# Mutating an antibody Fv against BamE

The target is beta-barrel assembly machine subunit BamE, from an unclassified Janthinobacterium.

Target sequence: MQIKLVPTLIIATLLAGCSGAPSESEVRDALSREMTLQTPSFLQVDIPGVVAKIKVLGCSKADTSGYLCDIQGVEGQVSGMRFIKTDKGWSVARK

Starting Fv: VH: QVQLVQSGGGVVQPRRSLRLSCAASGFTFSLLLMHWVRQAPGKGLEWVAVIGFNGKGKYYADSVKGRFTVSRDNSKNTLYLQMNSLRAEDTSVYYCARLFLIFTPGGTLQRLLDTWGQGTLVTVSS VL: QPVLTQPPSASGSPGQRVTISCSGSSSNIAGLDVNWYQQLPGTAPKLLIYSNDERPSGVPDRFSGSKSGTSASLAISGLQSEDEAVYYCAAFGDEDNPRMVFGGGTKLTVL

Here is the predicted structure of the unmutated complex.
């Protein structure tokens, strides 16, 4: 089921300088840009407010490229999303 | 627990007014757009209106434009529908629903009405 | 603005598979994401399928959606008496003057 993800509580110990994964603030920035890009102008959504309430539960290297991160939305729902680093920073990977 | 509880319906005569309320709980109401959808007795669903998170960006179905006004009070977590100049064809069960945005695993943003109120019957009868 | 057309009724026996179609004019469904709502008698609509084929948490996997060209479909396998309901397809309209459009609804009877 594409939107059903097994909730995983991971107490991640962040090791500074050794991780290539995006930070929580980098994930929030990528999500904010992607929501802005994909939200039609007539849909007035509080994107900063939504992004501020999203939690990053953990990231791991993806099989293809970038990092697969478990994102907890404002309602507690968990989705796996892939992030790739571009010349403009971290971005949500399509597909 | 996400919940939408509606009130304000009833029987009214044509050309009169009525105000519907939809009280939200269990989520951050001020983040999300809200919709009104109605259903005439024995008929299908008809979209009525949408309002943006901050009370701006209001859009209406042609059948109600100029007569109905959607509004919200984020300090009270409440959505409203003011219905003026009511007609017999406005007789319906009125539902409020929230618009939720979700990313698919493929990275596309999707719109859905994931939570609906219980419905409020409005009967316009002479 | 788009028009979504559904058959007014459908029926099946317990355990069977039924499909409910949703067709639009040639310009409106191919580029639109289709949602499906279930309305049990006397209740509010409930989201059943979104984004053509995505199933929200809590919806049984015997409900599935698909879209091909100018048509979308809801399939219900392993039909049960509790599936007796009206099913609506829906899509959001144009970017400049947004509206949500519902099909006419399909009343499913379980024999």

All structures and outcomes here are computed, so each change in binding is a prediction rather than a measurement.

## CDR-H3 and the loops around it

The first mutant, H:F103S, gives a large predicted loss. (H: and L: mark the Fv's heavy and light chains, each numbered sequentially; unprefixed residues are BamE's.) In CDR-H3, H:Phe103 rests against Leu31, Glu34, Met35 and Met81, a mostly hydrophobic patch formed by helix and strand. With serine, the complex cannot be modelled reliably. A small hydroxyl side chain probably cannot replace the nonpolar surface that the ring buries. The starting design remains the current lead.

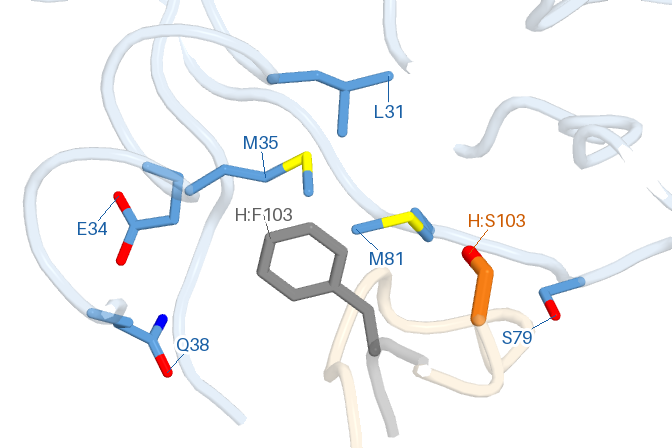
H:F103S laid onto the starting pose, with the old side chain in gray, the new one in orange, and target Leu31, Glu34, Met35, Gln38, Ser79 and Met81 in blue. Each close-up shows one of several predicted models, with close polar atoms joined by dashes; the description keeps to bonds found in a majority of the models.

H:Y59V+H:L109H is predicted to destabilize the complex severely. In the current lead, H:Tyr59 of CDR-H2 contacts Phe42, while H:Leu109 lies against Met35 and Gln38 and hydrogen-bonds to Gln38 through its backbone. The mutant has no trustworthy pose. Removing an aromatic partner for Phe42 could hurt, as could placing a polar imidazole beside Met35, but the two effects cannot be separated.

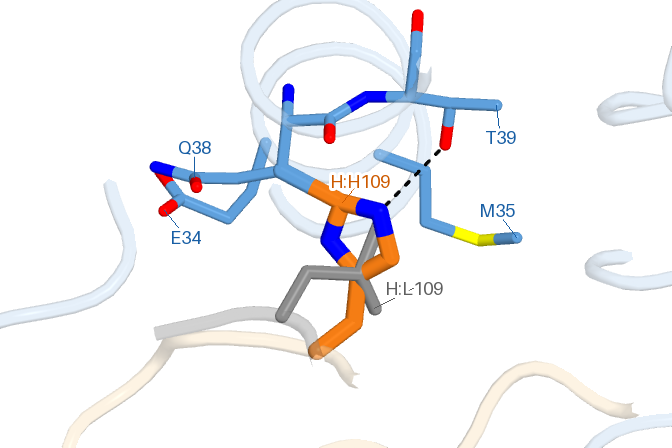
H:L109H with target Glu34, Met35, Gln38 and Thr39.

L:D53Y leaves predicted binding about where it was. Neither aspartate nor tyrosine makes a lasting target contact from this CDR-L2 position, which likely explains why such a different side chain matters so little. The current lead keeps its aspartate.

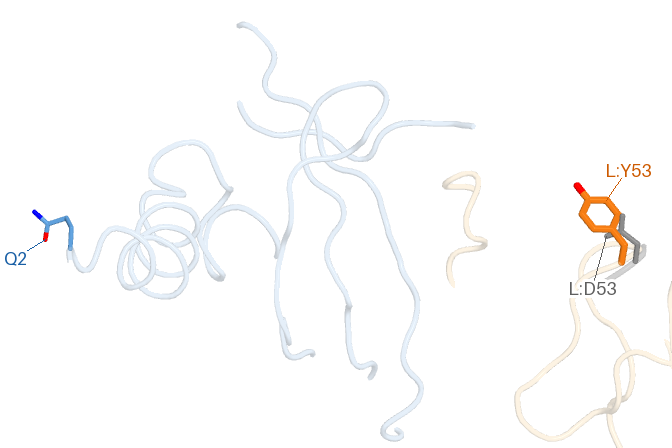
L:D53Y with target Gln2.

With H:F100Y, the prediction is again essentially unchanged, and the mutation is not kept. H:Phe100 in CDR-H3 covers Val74, Glu75 and Gln77, whereas tyrosine retains Val74 and Glu75 but lets go of Gln77. The site seems to accept either ring, and the added hydroxyl finds no hydrogen-bond partner on BamE.

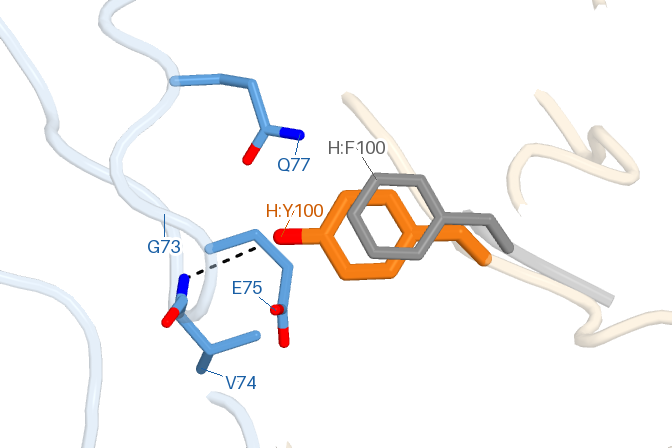
H:F100Y with target Gly73, Val74, Glu75 and Gln77.

H:G52S brings neither a predicted gain nor a loss. The CDR-H2 glycine only grazes Gln44, and serine makes fuller contact. However, Gln44 loses both its packing with H:Leu33 and its main-chain hydrogen bond with H:Phe53. This looks like an even trade, and glycine stays.

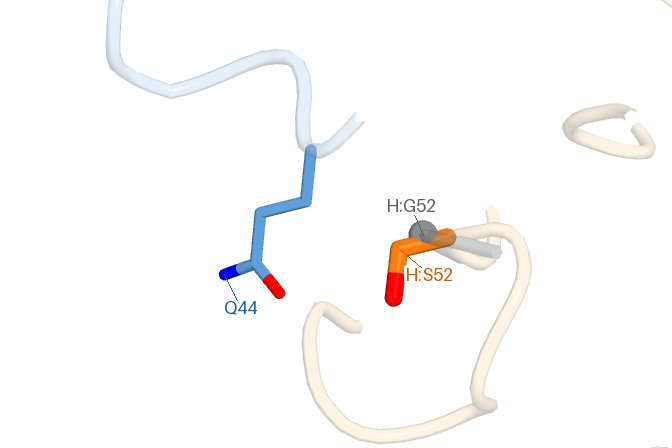
H:G52S with target Gln44.

H:P105Y is also predicted to be neutral and is set aside. H:Pro105, in CDR-H3, just reaches Gly80, and the much larger tyrosine merely brushes Gly80 and Leu68. A hydrogen bond appears between the H:Gly57 backbone and Gln44, without evident benefit. The extra bulk presumably buries too little surface to count.

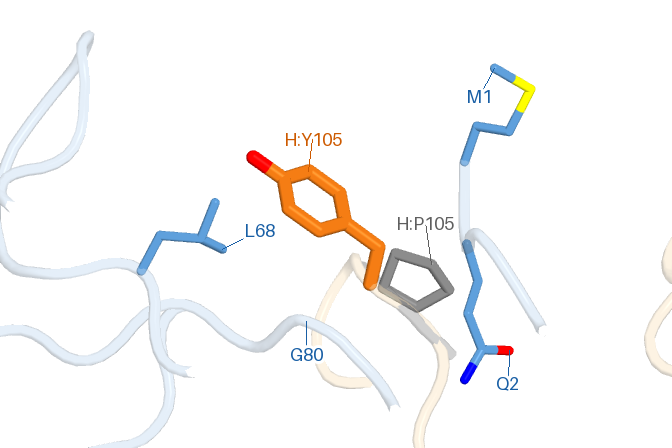
H:P105Y with target Met1, Gln2, Leu68 and Gly80.

## Charged and polar neighbors of the heavy chain

H:T108D is predicted to boost binding, and this mutant becomes the current lead. The CDR-H3 threonine has only a glancing contact with Gln38. Aspartate instead forms a salt bridge with Arg94, and the adjacent H:Gly107 backbone gains a hydrogen bond to the same arginine. A guanidinium group can serve several acceptors at once, so the carboxylate plausibly holds it where the backbone can engage it too.

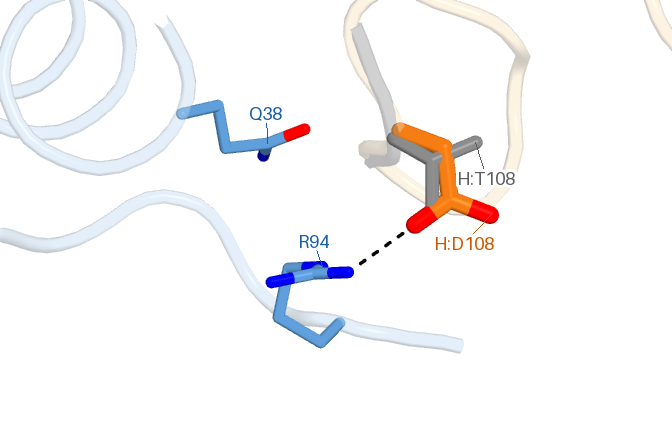
H:T108D with target Gln38 and Arg94.

The double mutant H:F100H+H:L101I is predicted to diminish binding and is dropped. H:Ile101 still contacts Val45, as leucine does, but H:His100 keeps only Glu75, giving up Val74 and Gln77. H:Asp114 also ends up near the like-charged Glu75. Since tyrosine at H:100 loses Gln77 without penalty, poorer coverage of Val74 by the smaller, more polar ring is a reasonable suspect. The branched isoleucine may contribute as well, because neither mutation is tested alone.

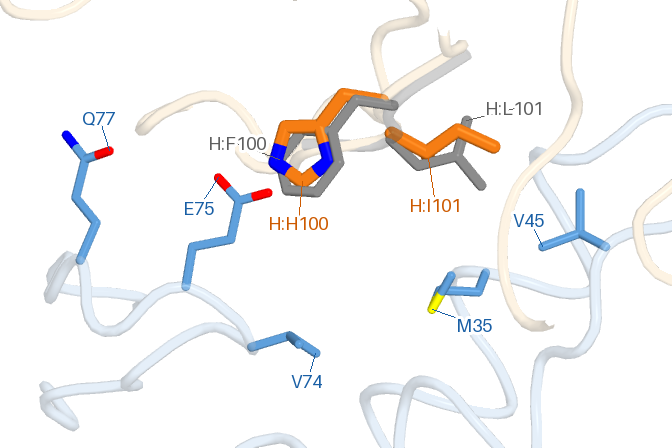
H:F100H+H:L101I with target Met35, Val45, Val74, Glu75 and Gln77.

H:S30D makes no appreciable difference to predicted binding, so serine stays. Both residues sit at the fringe of Asp46 from this CDR-H1 position. Two acids might be expected to repel, but the contact is probably too marginal for that to register.

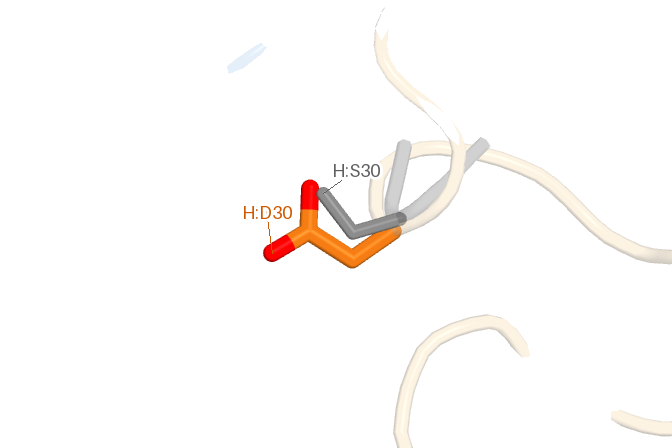
H:S30D, with no target residue near enough to be drawn.

Predicted binding also holds level with H:G106S. H:Gly106 makes a backbone-to-backbone hydrogen bond with Lys95, the last residue of the target chain. Serine preserves that bond and adds some packing against the lysine. There is evidently room for a side chain, but this one earns nothing and is not adopted.

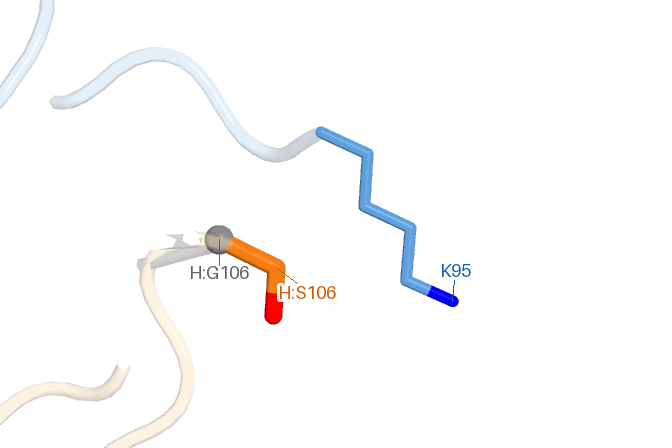
H:G106S with target Lys95.

H:R111H yields a predicted gain and joins H:T108D in the current lead. The CDR-H3 arginine leans on Leu43 without forming any salt bridge to BamE. Histidine keeps the Leu43 contact and adds a hydrogen bond to Thr39, so a compact, mostly neutral ring seems better suited to this mixed surface than a long cation. H:Asp114 again comes close to Glu75, which shows that this pairing need not prevent an improvement.

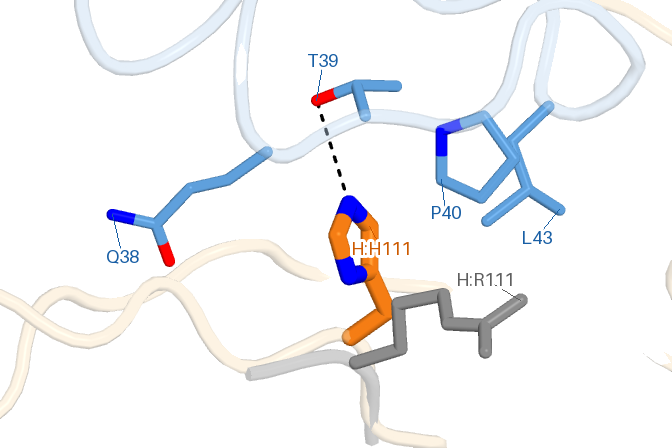
H:R111H with target Gln38, Thr39, Pro40 and Leu43.

## CDR-H1, CDR-H2 and the middle of CDR-H3

H:L31Y+H:L99N is predicted to stabilize the complex, and both mutations enter the current lead. In CDR-H1, H:Leu31 contacts Asp46, Gly49, Val50 and Lys53 and shares a main-chain hydrogen bond with Asp46. Tyrosine retains all of this except Lys53 and adds a hydrogen bond to the Gly49 backbone, which a leucine side chain cannot make. In CDR-H3, H:Leu99 touches Leu43, whereas H:Asn99 has no consistent target partner.

The surroundings shift too. H:Val50 meets Leu43 and L:Pro98 meets Pro40, while H:Thr28 leaves Lys53, H:Leu33 leaves Gln44 and H:Tyr59 leaves Phe42. The new hydrogen bond is an attractive explanation, but the predicted gain belongs to the pair.

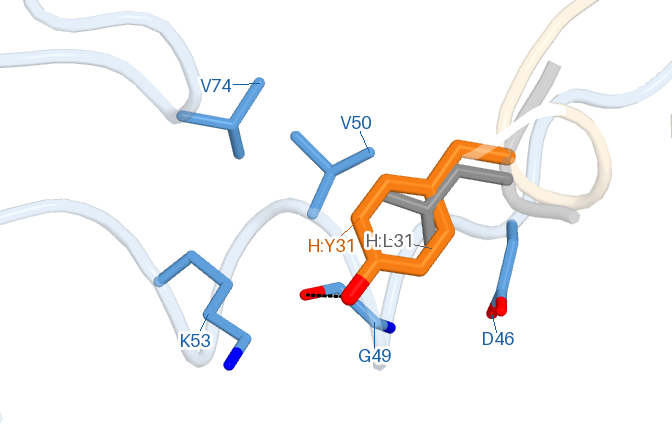
H:L31Y with target Asp46, Gly49, Val50, Lys53 and Val74.

For H:G106E, the predicted effect is negligible, and glycine is retained. Glutamate lies against Lys95 but forms no salt bridge, and the backbone hydrogen bond to that residue disappears. Opposite charges do not automatically pair up, perhaps especially at an exposed chain end.

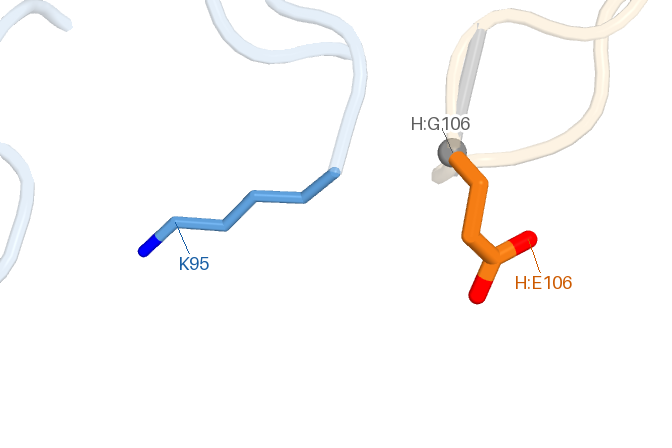
H:G106E with target Lys95.

A predicted gain follows from H:L33P, which is carried forward. In the current lead, this CDR-H1 leucine contacts Leu43 and Val45; proline contacts both and Gln44 between them. Contacts return between H:Tyr31 and Lys53, H:Tyr59 and Phe42, and H:Leu109 and Met35. In exchange, H:Val50 loses Leu43, and L:Pro98 loses Pro40 and Leu43. Proline is compact, nonpolar and restricts the backbone, so it may let the target loop settle more snugly across the heavy chain.

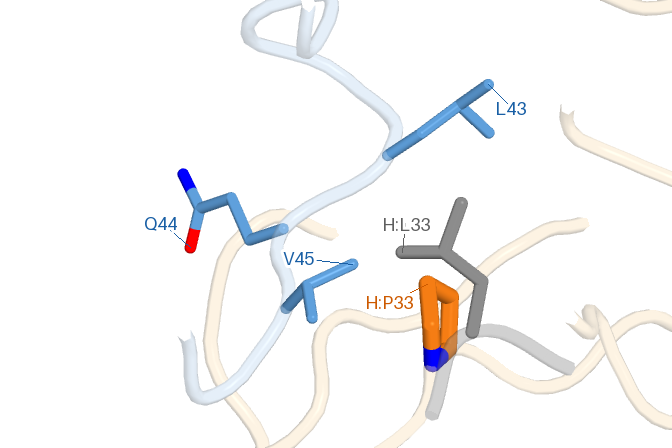
H:L33P with target Leu43, Gln44 and Val45.

H:G107M comes out even with the current lead in predicted binding and is not kept. The glycine backbone hydrogen-bonds to Gln38 and Arg94. Methionine keeps the Gln38 bond, loses the Arg94 bond and lays its side chain over Met81, Val92 and Arg94. Meanwhile, H:Phe100 loses Gln77, H:Phe103 loses target Leu31, and H:Gly106 loses its bond to Lys95. The new hydrophobic packing appears to be paid for along the rest of CDR-H3.

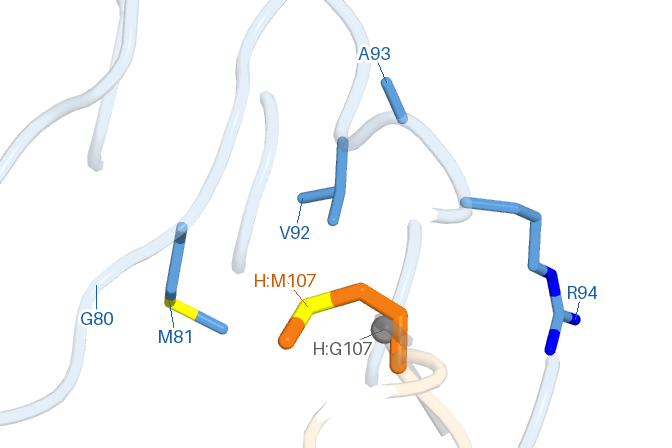
H:G107M with target Gly80, Met81, Val92, Ala93 and Arg94.

H:P105G has no clear effect on predicted binding, so proline remains. Glycine, like proline, only skims Gly80, although the H:Phe103 backbone picks up a hydrogen bond to Ser79. With proline, tyrosine and glycine all faring alike, this position seems to ask little of its side chain.

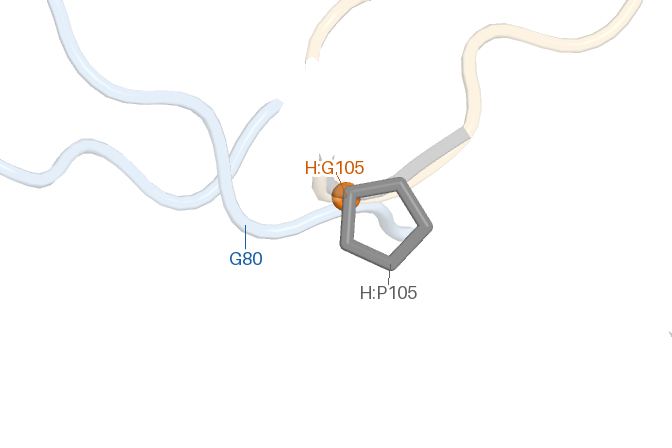
H:P105G with target Gly80.

H:F53Y is predicted neither to stabilize nor to destabilize the complex, and the current lead stands. Both rings lie along Gln44, Val45 and Asp46 from CDR-H2, with the same main-chain hydrogen bond to Gln44. The hydroxyl adds no new interaction with the target.

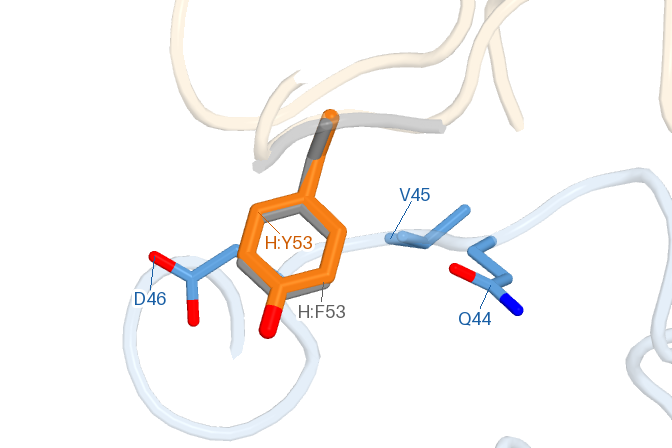
H:F53Y with target Gln44, Val45 and Asp46.

## The interface as a whole

The best design carries H:L31Y+H:L33P+H:L99N+H:T108D+H:R111H. It shows a large predicted gain over the starting Fv, and its interface is modelled with confidence.

Final Fv: VH: QVQLVQSGGGVVQPRRSLRLSCAASGFTFSYLPMHWVRQAPGKGLEWVAVIGFNGKGKYYADSVKGRFTVSRDNSKNTLYLQMNSLRAEDTSVYYCARNFLIFTPGGDLQHLLDTWGQGTLVTVSS VL: QPVLTQPPSASGSPGQRVTISCSGSSSNIAGLDVNWYQQLPGTAPKLLIYSNDERPSGVPDRFSGSKSGTSASLAISGLQSEDEAVYYCAAFGDEDNPRMVFGGGTKLTVL

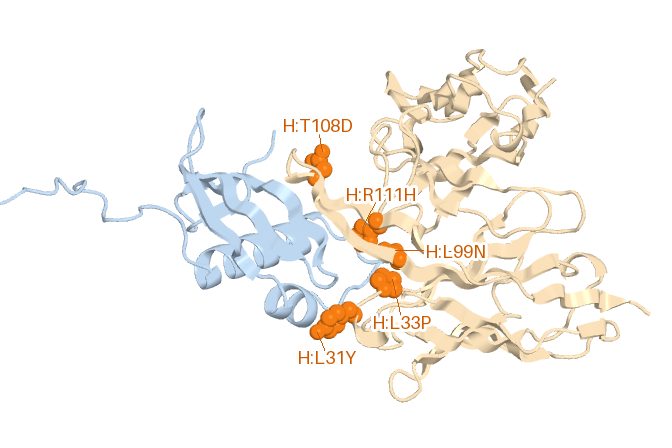
The final complex, with BamE in pale blue, the Fv in pale orange and the side chains that differ from the start as orange spheres.

Against BamE, the predictions favor a hydrophobic CDR-H3 anchor with well-placed polar contacts around it. H:103 should be large and nonpolar, like the phenylalanine that covers target Leu31, Met35 and Met81, with H:Leu109 alongside on Met35 and Gln38. Phenylalanine or tyrosine suits H:100 near Glu75, which also forms a salt bridge with H:Arg98. Aspartate at H:108 is favored opposite Arg94. Histidine is preferred to arginine at H:111, where the final model shows it against Pro40 and Leu43, without the earlier Thr39 bond.

Along the target stretch from Ser41 to Lys53, the predictions favor proline at H:33 and accept either phenylalanine or tyrosine at H:53. Tyrosine at H:31 is supported only together with asparagine at H:99. H:Tyr59, L:Phe92 and L:Pro98 gather around Phe42, and L:Glu95 hydrogen-bonds to Ser41.

The changes to avoid, by these predictions, are a small polar residue at H:103 and the paired mutations that put histidine at H:100 or H:109. Little is expected from changes at H:30, H:105, H:106 or L:53, or from side chains at H:52 and H:107 that gain contacts by costing their neighbors others.